Student: The target is a DUF2157 domain-containing protein from Desulfobacteraceae bacterium, or possibly one domain of it: MIYDEEPMAESLDKQVERLLQEGTSKKAIFSRLRTEENQAKLLFLLNNKSPLFRRRKYMWVNLLLGAVLLAMTLRRLAAISAAGHFDFYLAADFIVPTINFYVLREIFRFHRTGYLFLTLLTCLSFLYRENRVLPDLGINIGMVVAAMYLYIRLFPKNERIS

The starting minibinder is: SKEEKEIRDKEYDEADEDVKKYIKKILELIFEAISKGNLSKELFKKIIANFIKLITALLIGTFDQTIDLLEAENN

Modelled complex:
């Protein structure tokens, strides 16, 4: 411990993650950490994370989903670089890949929001014709199915804290 | 190891702060372009650079949990 310097407090997110990795139930974590000030944040964090044993069980499906999302995102970045124009439309072209990397991070962290956003955004992408043409149609349907499957399996309703 | 875990936690904290910083910077730069009514070449380069920095920050540590799970399965 450094003299006279306050140690940084462990954030609520790190406390929840540590207890989940140790095998502590969500209800026990809620009881241990709840205060009147943090209740809303704690409920969100607990419902956004999956127990470690479920992460292990579904890791391979999750890895496949993440790999497909990464590959599609890299393909989009490659297409942007091949376009060769330097204007405001090029800057806007980075928006979708950036969102995809955010979702990718959430997926690899096994966060509920990752699967929810991936499903929502991929379904919205069907408004554009290029996303409805093979092989992209099959890939996008596959990603939605996998994301919904993982959402249901990683976050069962009977473990939701309210 | 414990030292490796502490280094990872510090990297994750720095990456999370960087994500917030670069999102804020990109929004500020886009607002500046709208306020001026044009997009200078220098402002354009700053916007792109901050997108690249944001993507880099998003990737820091992203695969660590999956690597840990793969290593545990092989034991």
């Amino acid at each position: 411990m450094i003299y006279d310097e306050e140690p940084m407090a462990e954030s609520l997110d790190k406390q929840v993650e540590r207890l989940l990795q140790e095998g502590t139930s969500k209800k026990a974590i809620f009881s241990r950490l709840r205060t009147e000030e943090n209740q809303a944040k704690l409920l969100f964090l607990l419902n956004n994370k999956s127990p470690l044993f479920r992460r292990r069980k579904y890791m391979w499906v999750n890895l496949l989903l993440g790999a497909v999302l990464l590959a599609m995102t890299l393909r989009r970045l490659a297409a942007i670089s091949a376009a060769g124009h330097f204007d405001f439309y090029l800057a806007a072209d980075f928006i979708v890949p950036t969102i995809n990397f955010y979702v990718l991070r959430e997926i690899f962290r096994f966060h509920r929001t990752g699967y929810l956003f991936l499903t929502l955004l991929t379904c919205l992408s069907f408004l554009y014709r290029e996303n409805r043409v093979l092989p992209d149609l099959g890939i996008n349907i596959g990603m939605v199915v996998a994301a919904m499957y993982l959402y249901i399996r990683l976050f069962p309703k009977n473990e939701r804290i309210s | 190891s414990k030292e490796e875990k502490e280094i990872r936690d510090k990297e994750y904290d720095e990456a999370d702060e960087d994500v917030k910083k670069y999102i804020k910077k990109i929004l500020e730069l886009i607002f500046e372009a709208i306020s001026k009514g044009n997009l200078s070449k220098e402002l354009f380069k700053k916007i792109i650079a901050n997108f690249i920095k944001l993507i880099t920050a998003l990737l820091i540590g992203t695969f660590d949990q999956t690597i840990d799970l793969l290593e545990a399965e092989n034991n």

Tutor: Every structure and outcome here is computed, with nothing measured in a lab.

Student: What happens to binding with glutamine in place of the binder's Leu54?

Tutor: Predicted binding deteriorates sharply. Leu54, in the second helix, rests against the target's Thr98. With glutamine there is no reliable pose, so its contacts are unknown, but a polar amide may be a poor substitute in a greasy stretch of helix.

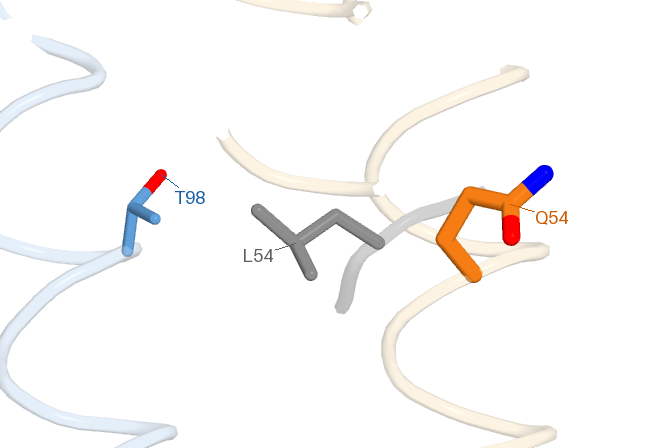
Glutamine in place of binder Leu54 near target Thr98, with the old side chain gray, the new one orange and target residues blue. The close-ups each come from a single predicted structure, whose polar contacts are dashed; the text follows the consensus of the predictions, so the two can differ.

Student: What would you expect from tyrosine in place of Phe51, in the same helix?

Tutor: Expect weaker binding, likely. Phe51 lies against the target's Phe94, Ile95 and Thr98. Tyrosine keeps Phe94 and hydrogen-bonds to Thr98 but loses Ile95, while the binder's Phe44 and Asp16 also shed contacts. The hydrogen bond seemingly cannot repay the disturbed hydrophobic fit.

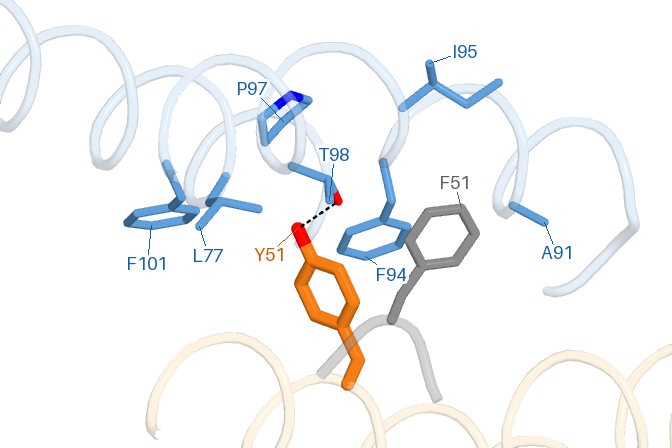
Tyrosine in place of binder Phe51, near target Phe94, Ile95 and Thr98.

Student: Does glutamate in place of Gln65, further along that helix, make a weaker or stronger partner?

Tutor: Stronger, the prediction suggests. Glutamine's hydrogen bond to the target's Arg55 becomes a salt bridge, which plausibly outweighs the like charge of the target's nearby Glu17. The binder's Tyr12 also settles against the target's Arg105 and Arg109, and the backbone of binder Gly61 bonds to Arg109, though binder Asp16 loses its bridge there. This becomes the parent sequence.

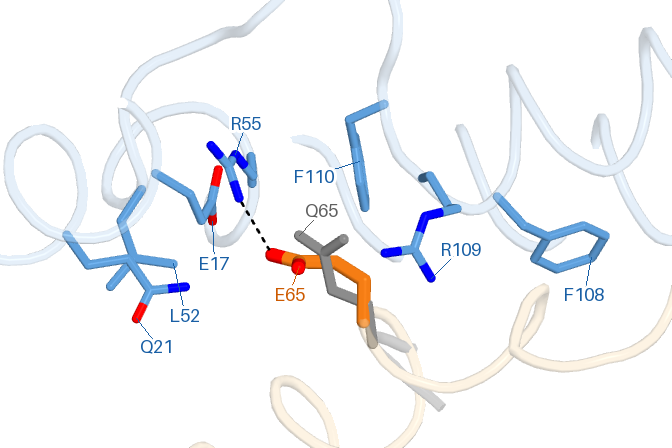
Glutamate in place of binder Gln65, near target Glu17, Arg55 and Phe110.

Student: What happens with asparagine in place of the binder's Asp68?

Tutor: Predicted binding falls steeply. Neither residue at this second-helix position touches the target steadily, so direct contacts don't explain it. The binder's Tyr12 and Gly61 lose their new hold on the target's arginines; perhaps the negative charge matters indirectly.

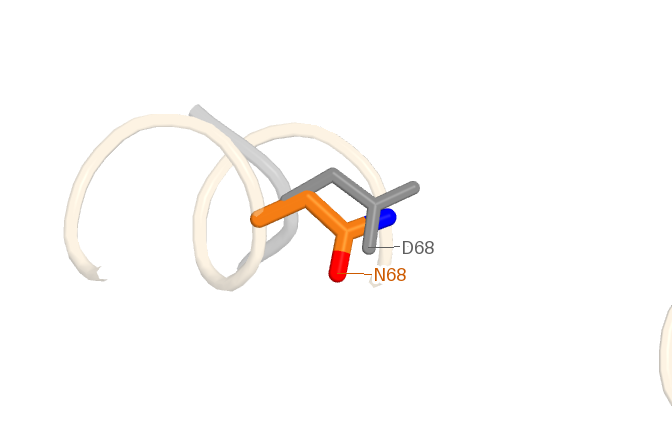
Asparagine in place of binder Asp68, with no target residue close enough to draw.

Student: What would you expect from aspartate in place of Tyr12, in the binder's first helix?

Tutor: Expect weaker binding. Tyrosine leans on the target's Arg105 and Arg109, whereas aspartate only grazes Lys14 and Arg105. The binder's backbone gains hydrogen bonds to Arg105 but loses the one to Arg109. Despite its suitable charge, aspartate may be too short to replace the ring in this pose.

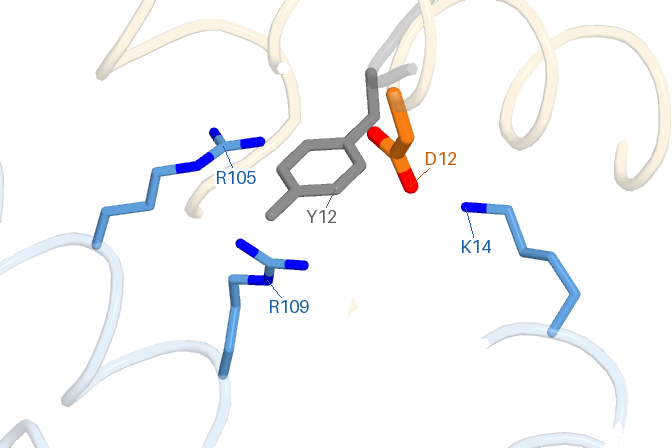
Aspartate in place of binder Tyr12, near target Lys14, Arg105 and Arg109.

Student: Is the binder weaker or stronger with aspartate in place of Ile47, in its second helix?

Tutor: Much weaker, the prediction says. Isoleucine only brushes the target's Ala91, and aspartate makes no lasting contact. The binder's Tyr12 and Gly61 also let go of the target's arginines. A charge among hydrophobic neighbours may unsettle the binder's fold or seating.

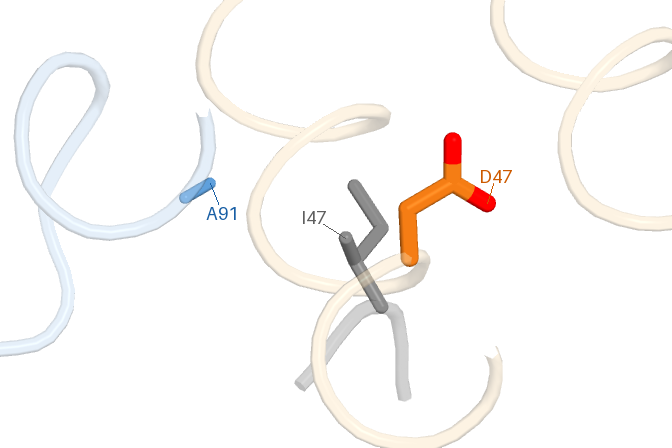
Aspartate in place of binder Ile47, near target Ala91.

Student: And what happens with tyrosine in place of that same Ile47?

Tutor: Binding probably deteriorates, though less than with aspartate. Tyrosine meets the target's Ala91 and Phe94 and hydrogen-bonds to Ala91's backbone. However, the binder's Ile48 loses Ala91, and its Tyr12 leaves the arginines. Both swaps suggest that a compact, nonpolar side chain fits best here.

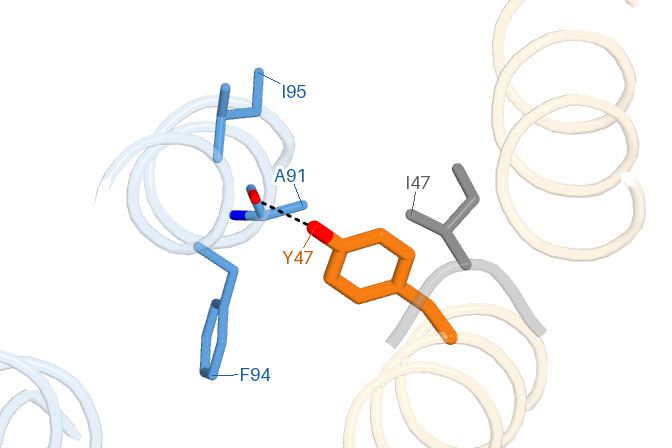
Tyrosine in place of binder Ile47, near target Ala91, Phe94 and Ile95.

Student: What would you expect from lysine in place of Ile30, in the binder's first helix?

Tutor: Expect far weaker binding. Ile30 just skims the target's Phe88, and lysine finds no stable partner, while the binder's Phe51 loses the target's Ile95. So large a drop suggests that isoleucine supports a hydrophobic cluster that tolerates charge poorly.

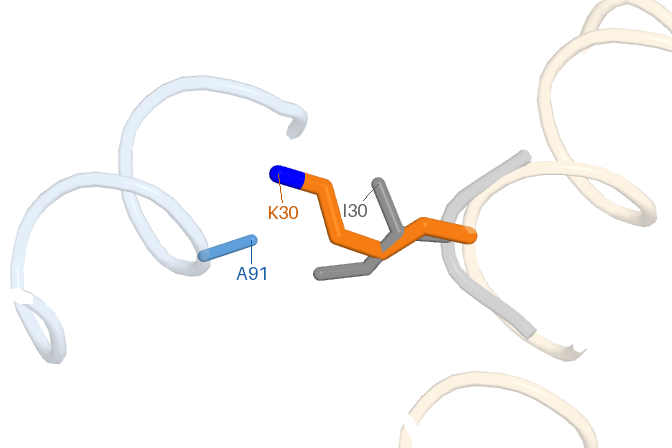
Lysine in place of binder Ile30, near target Ala91, with the old binder overlaid on the new pose.

Student: Does phenylalanine in place of Ile48, in the second helix, weaken or strengthen the pairing?

Tutor: It is predicted to weaken it greatly. Isoleucine fits against the target's Ala91 and Phe94; the ring keeps only Phe94, and the binder's Tyr12 slips off the target's Arg105. Since both side chains are hydrophobic, bulk or shape is the likelier problem.

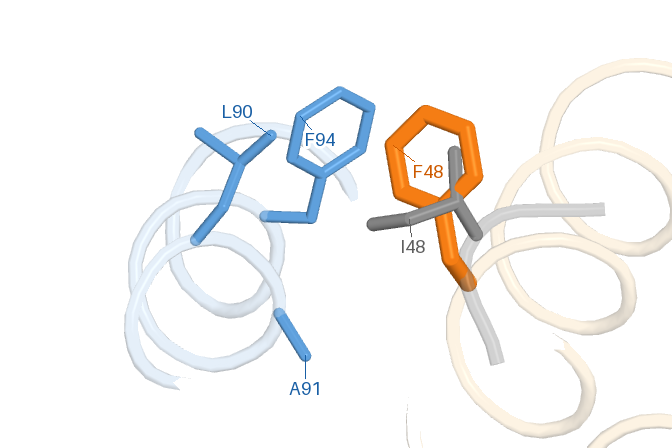
Phenylalanine in place of binder Ile48, near target Leu90, Ala91 and Phe94.

Student: What happens with threonine in place of the binder's Tyr12?

Tutor: Binding probably deteriorates. Threonine loses the target's Arg105 and hardly reaches Arg109. The binder's Asp16 regains its salt bridge to Arg109, but its Gly61 loses the backbone bond. As with aspartate, a short side chain seems unable to stand in for the ring in this parent sequence.

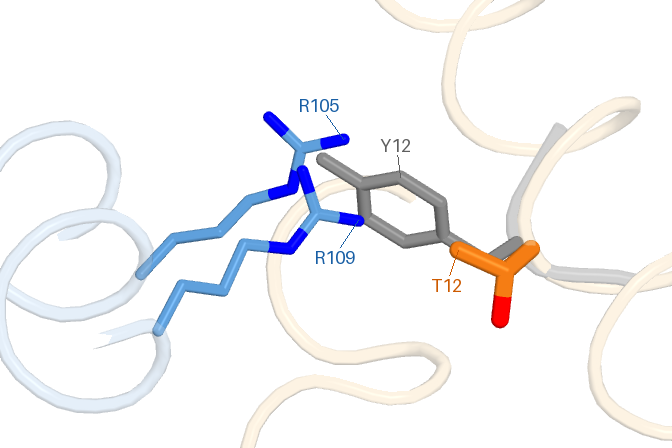
Threonine in place of binder Tyr12, near target Arg105 and Arg109.

Student: What would you expect from tyrosine in place of Phe63, in the binder's second helix?

Tutor: Expect stronger binding, probably. Phe63 touches the target's Phe108, yet tyrosine has no steady contact, and the pose shifts. The binder's Tyr12 now hydrogen-bonds to the target's Arg109, and binder Asp16 forms a salt bridge with it. Some contacts with the target's Arg105, Phe88 and Ala91 go. The gain presumably comes from the new seating. This variant, which retains Glu65, becomes the parent sequence.

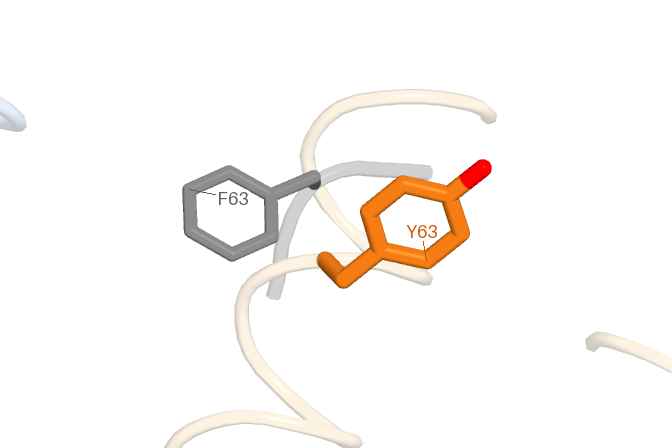
Tyrosine in place of binder Phe63, with the old binder overlaid on the new pose and no target residue close enough to draw.

Student: Is the binder weaker or stronger with alanine in place of Leu27, in its first helix?

Tutor: Neither, by the prediction. Leucine's contact with the target's Thr98 disappears, as does that of the binder's Leu39 with the target's Phe86. Both appear dispensable. The parent sequence keeps leucine.

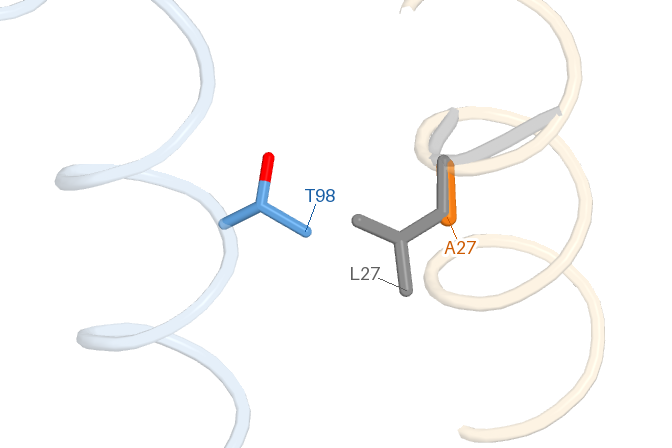
Alanine in place of binder Leu27, near target Thr98.

Student: What happens with methionine in place of Leu69, late in the binder's second helix?

Tutor: Binding probably stays level. Leucine nestles among the target's Leu52, Arg55, Arg56, Met59 and Phe110, with a backbone hydrogen bond to Arg56. Methionine gives up Leu52 and that bond, but its flexible, nonpolar chain seems to cover the rest adequately. Leucine stays.

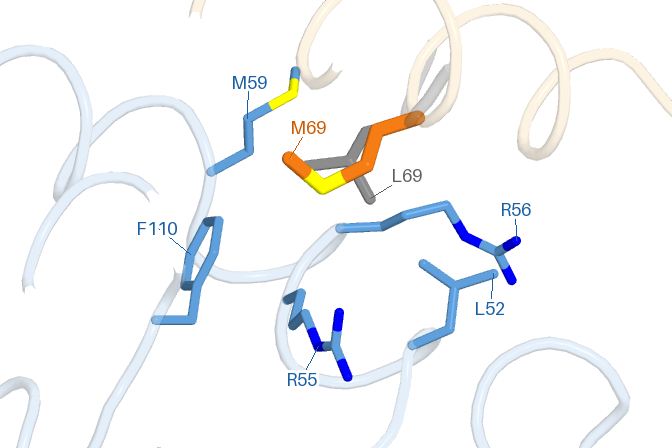
Methionine in place of binder Leu69, among target Leu52, Arg55, Arg56, Met59 and Phe110.

Student: What would you expect from serine in place of the binder's Tyr12?

Tutor: Expect roughly unchanged binding. Tyrosine's hydrogen bond and close contact with the target's Arg109 dwindle to a light touch, and the binder's Asp13 loses its salt bridge to the target's Lys14. Aspartate and threonine are compared with an earlier parent sequence, so the shifted pose may depend less on this ring. The swap is not kept.

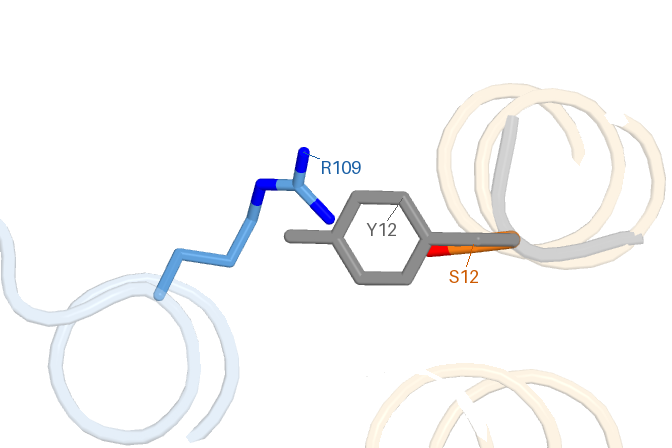
Serine in place of binder Tyr12, near target Arg109.

Student: Does glutamate in place of Leu39, in the loop between the binder's helices, make a weaker or stronger partner?

Tutor: Apparently neither, as modelled. Leucine touches the target's Phe86, Asp87, Leu90 and Ala91, and glutamate holds none of them. The contacts don't explain this tolerance, though a loop may let the charge turn toward water. Leucine remains.

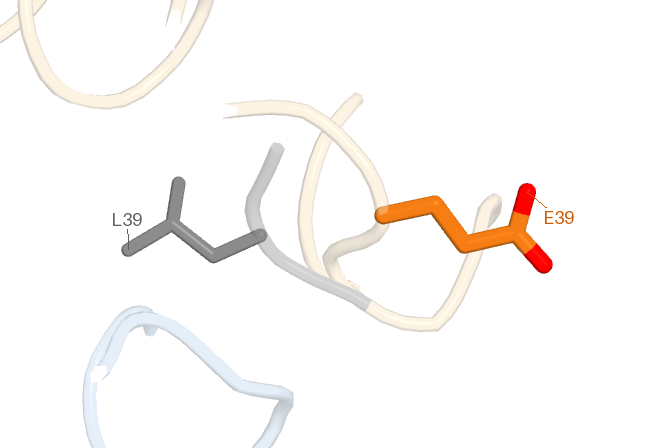
Glutamate in place of binder Leu39, with the old binder overlaid on the new pose and no target residue close enough to draw.

Student: What happens with glutamine in place of Thr62, in the binder's second helix?

Tutor: Binding probably holds level. Both residues meet the target's Phe108, and the longer glutamine also reaches its Leu63. The binder's Glu65 gains the target's Phe110, while contacts with the target's Phe88 and Leu104 are lost. These changes may cancel, and threonine stays.

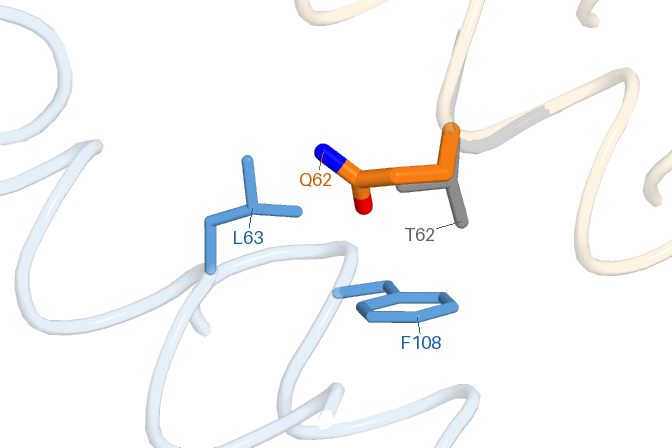
Glutamine in place of binder Thr62, near target Leu63 and Phe108.

Student: What would you expect from alanine in place of the binder's Ile48?

Tutor: Expect little change in binding. Alanine gives up the target's Phe94, and the binder's Phe44 loses the target's Leu90. This position seems to accept shrinking better than added bulk, although the phenylalanine trial uses a different parent sequence. Isoleucine is retained.

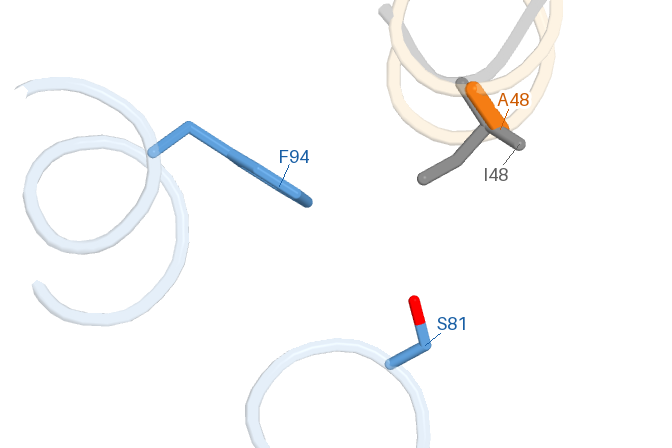
Alanine in place of binder Ile48, near target Ser81 and Phe94.

Student: Is the binder weaker or stronger with serine in place of Phe44, early in its second helix?

Tutor: Neither, according to the prediction. The ring spans the target's Ser81, Phe86, Leu90 and Phe94, while serine keeps only Phe86. The binder's Leu58 also loses the target's Leu104 and Phe108, and binder Thr66 gains the target's Met59. The remaining interface may be broad enough to absorb the losses. The parent sequence stands.

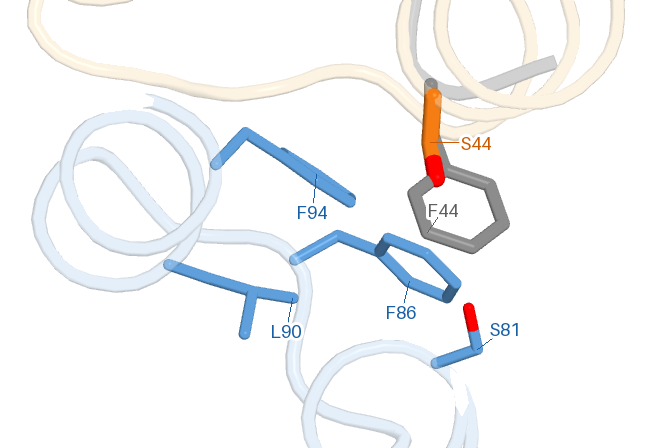
Serine in place of binder Phe44, near target Ser81, Phe86, Leu90 and Phe94.

Student: Which design is best overall?

Tutor: The one with glutamate in place of Gln65 and tyrosine in place of Phe63. It has a confidently modelled interface and is predicted to bind far better than the start: SKEEKEIRDKEYDEADEDVKKYIKKILELIFEAISKGNLSKELFKKIIANFIKLITALLIGTYDETIDLLEAENN

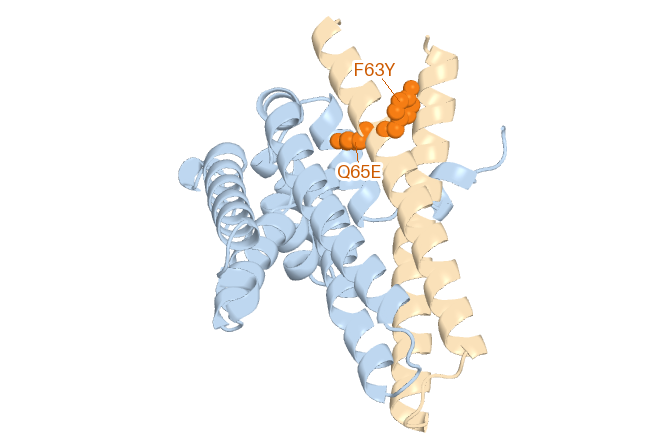
The final complex, with the target pale blue, the binder pale orange and side chains that differ from the start as orange spheres.

Student: So what does this target want from a binder?

Tutor: The predictions favor a long hydrophobic face against the target's Phe94, Thr98, Phe101 and Phe108. The binder's Ile30, Ile47, Phe51 and Leu54 look important there and suit nonpolar side chains. Its Ile55 and Leu58 extend that face, and its Leu69, or a methionine, covers the patch around the target's Met59 and Phe110, though those contacts are less tested.

They also favor acidic residues near the target's basic ones: binder Asp13 by Lys14, and binder Asp16 by Arg105 and Arg109. On the binder, keep Asp68, Glu65 and Tyr63, even though none has a steady target contact in the final pose.

Avoid charge at binder positions 30 and 47, added polarity at 51 and 54, and bulky rings at 47 and 48. In the final pose, binder positions 12, 27, 39, 44, 48 and 62 each tolerate a smaller or more polar residue, one at a time, so a visible contact is not always one that predicted binding depends on.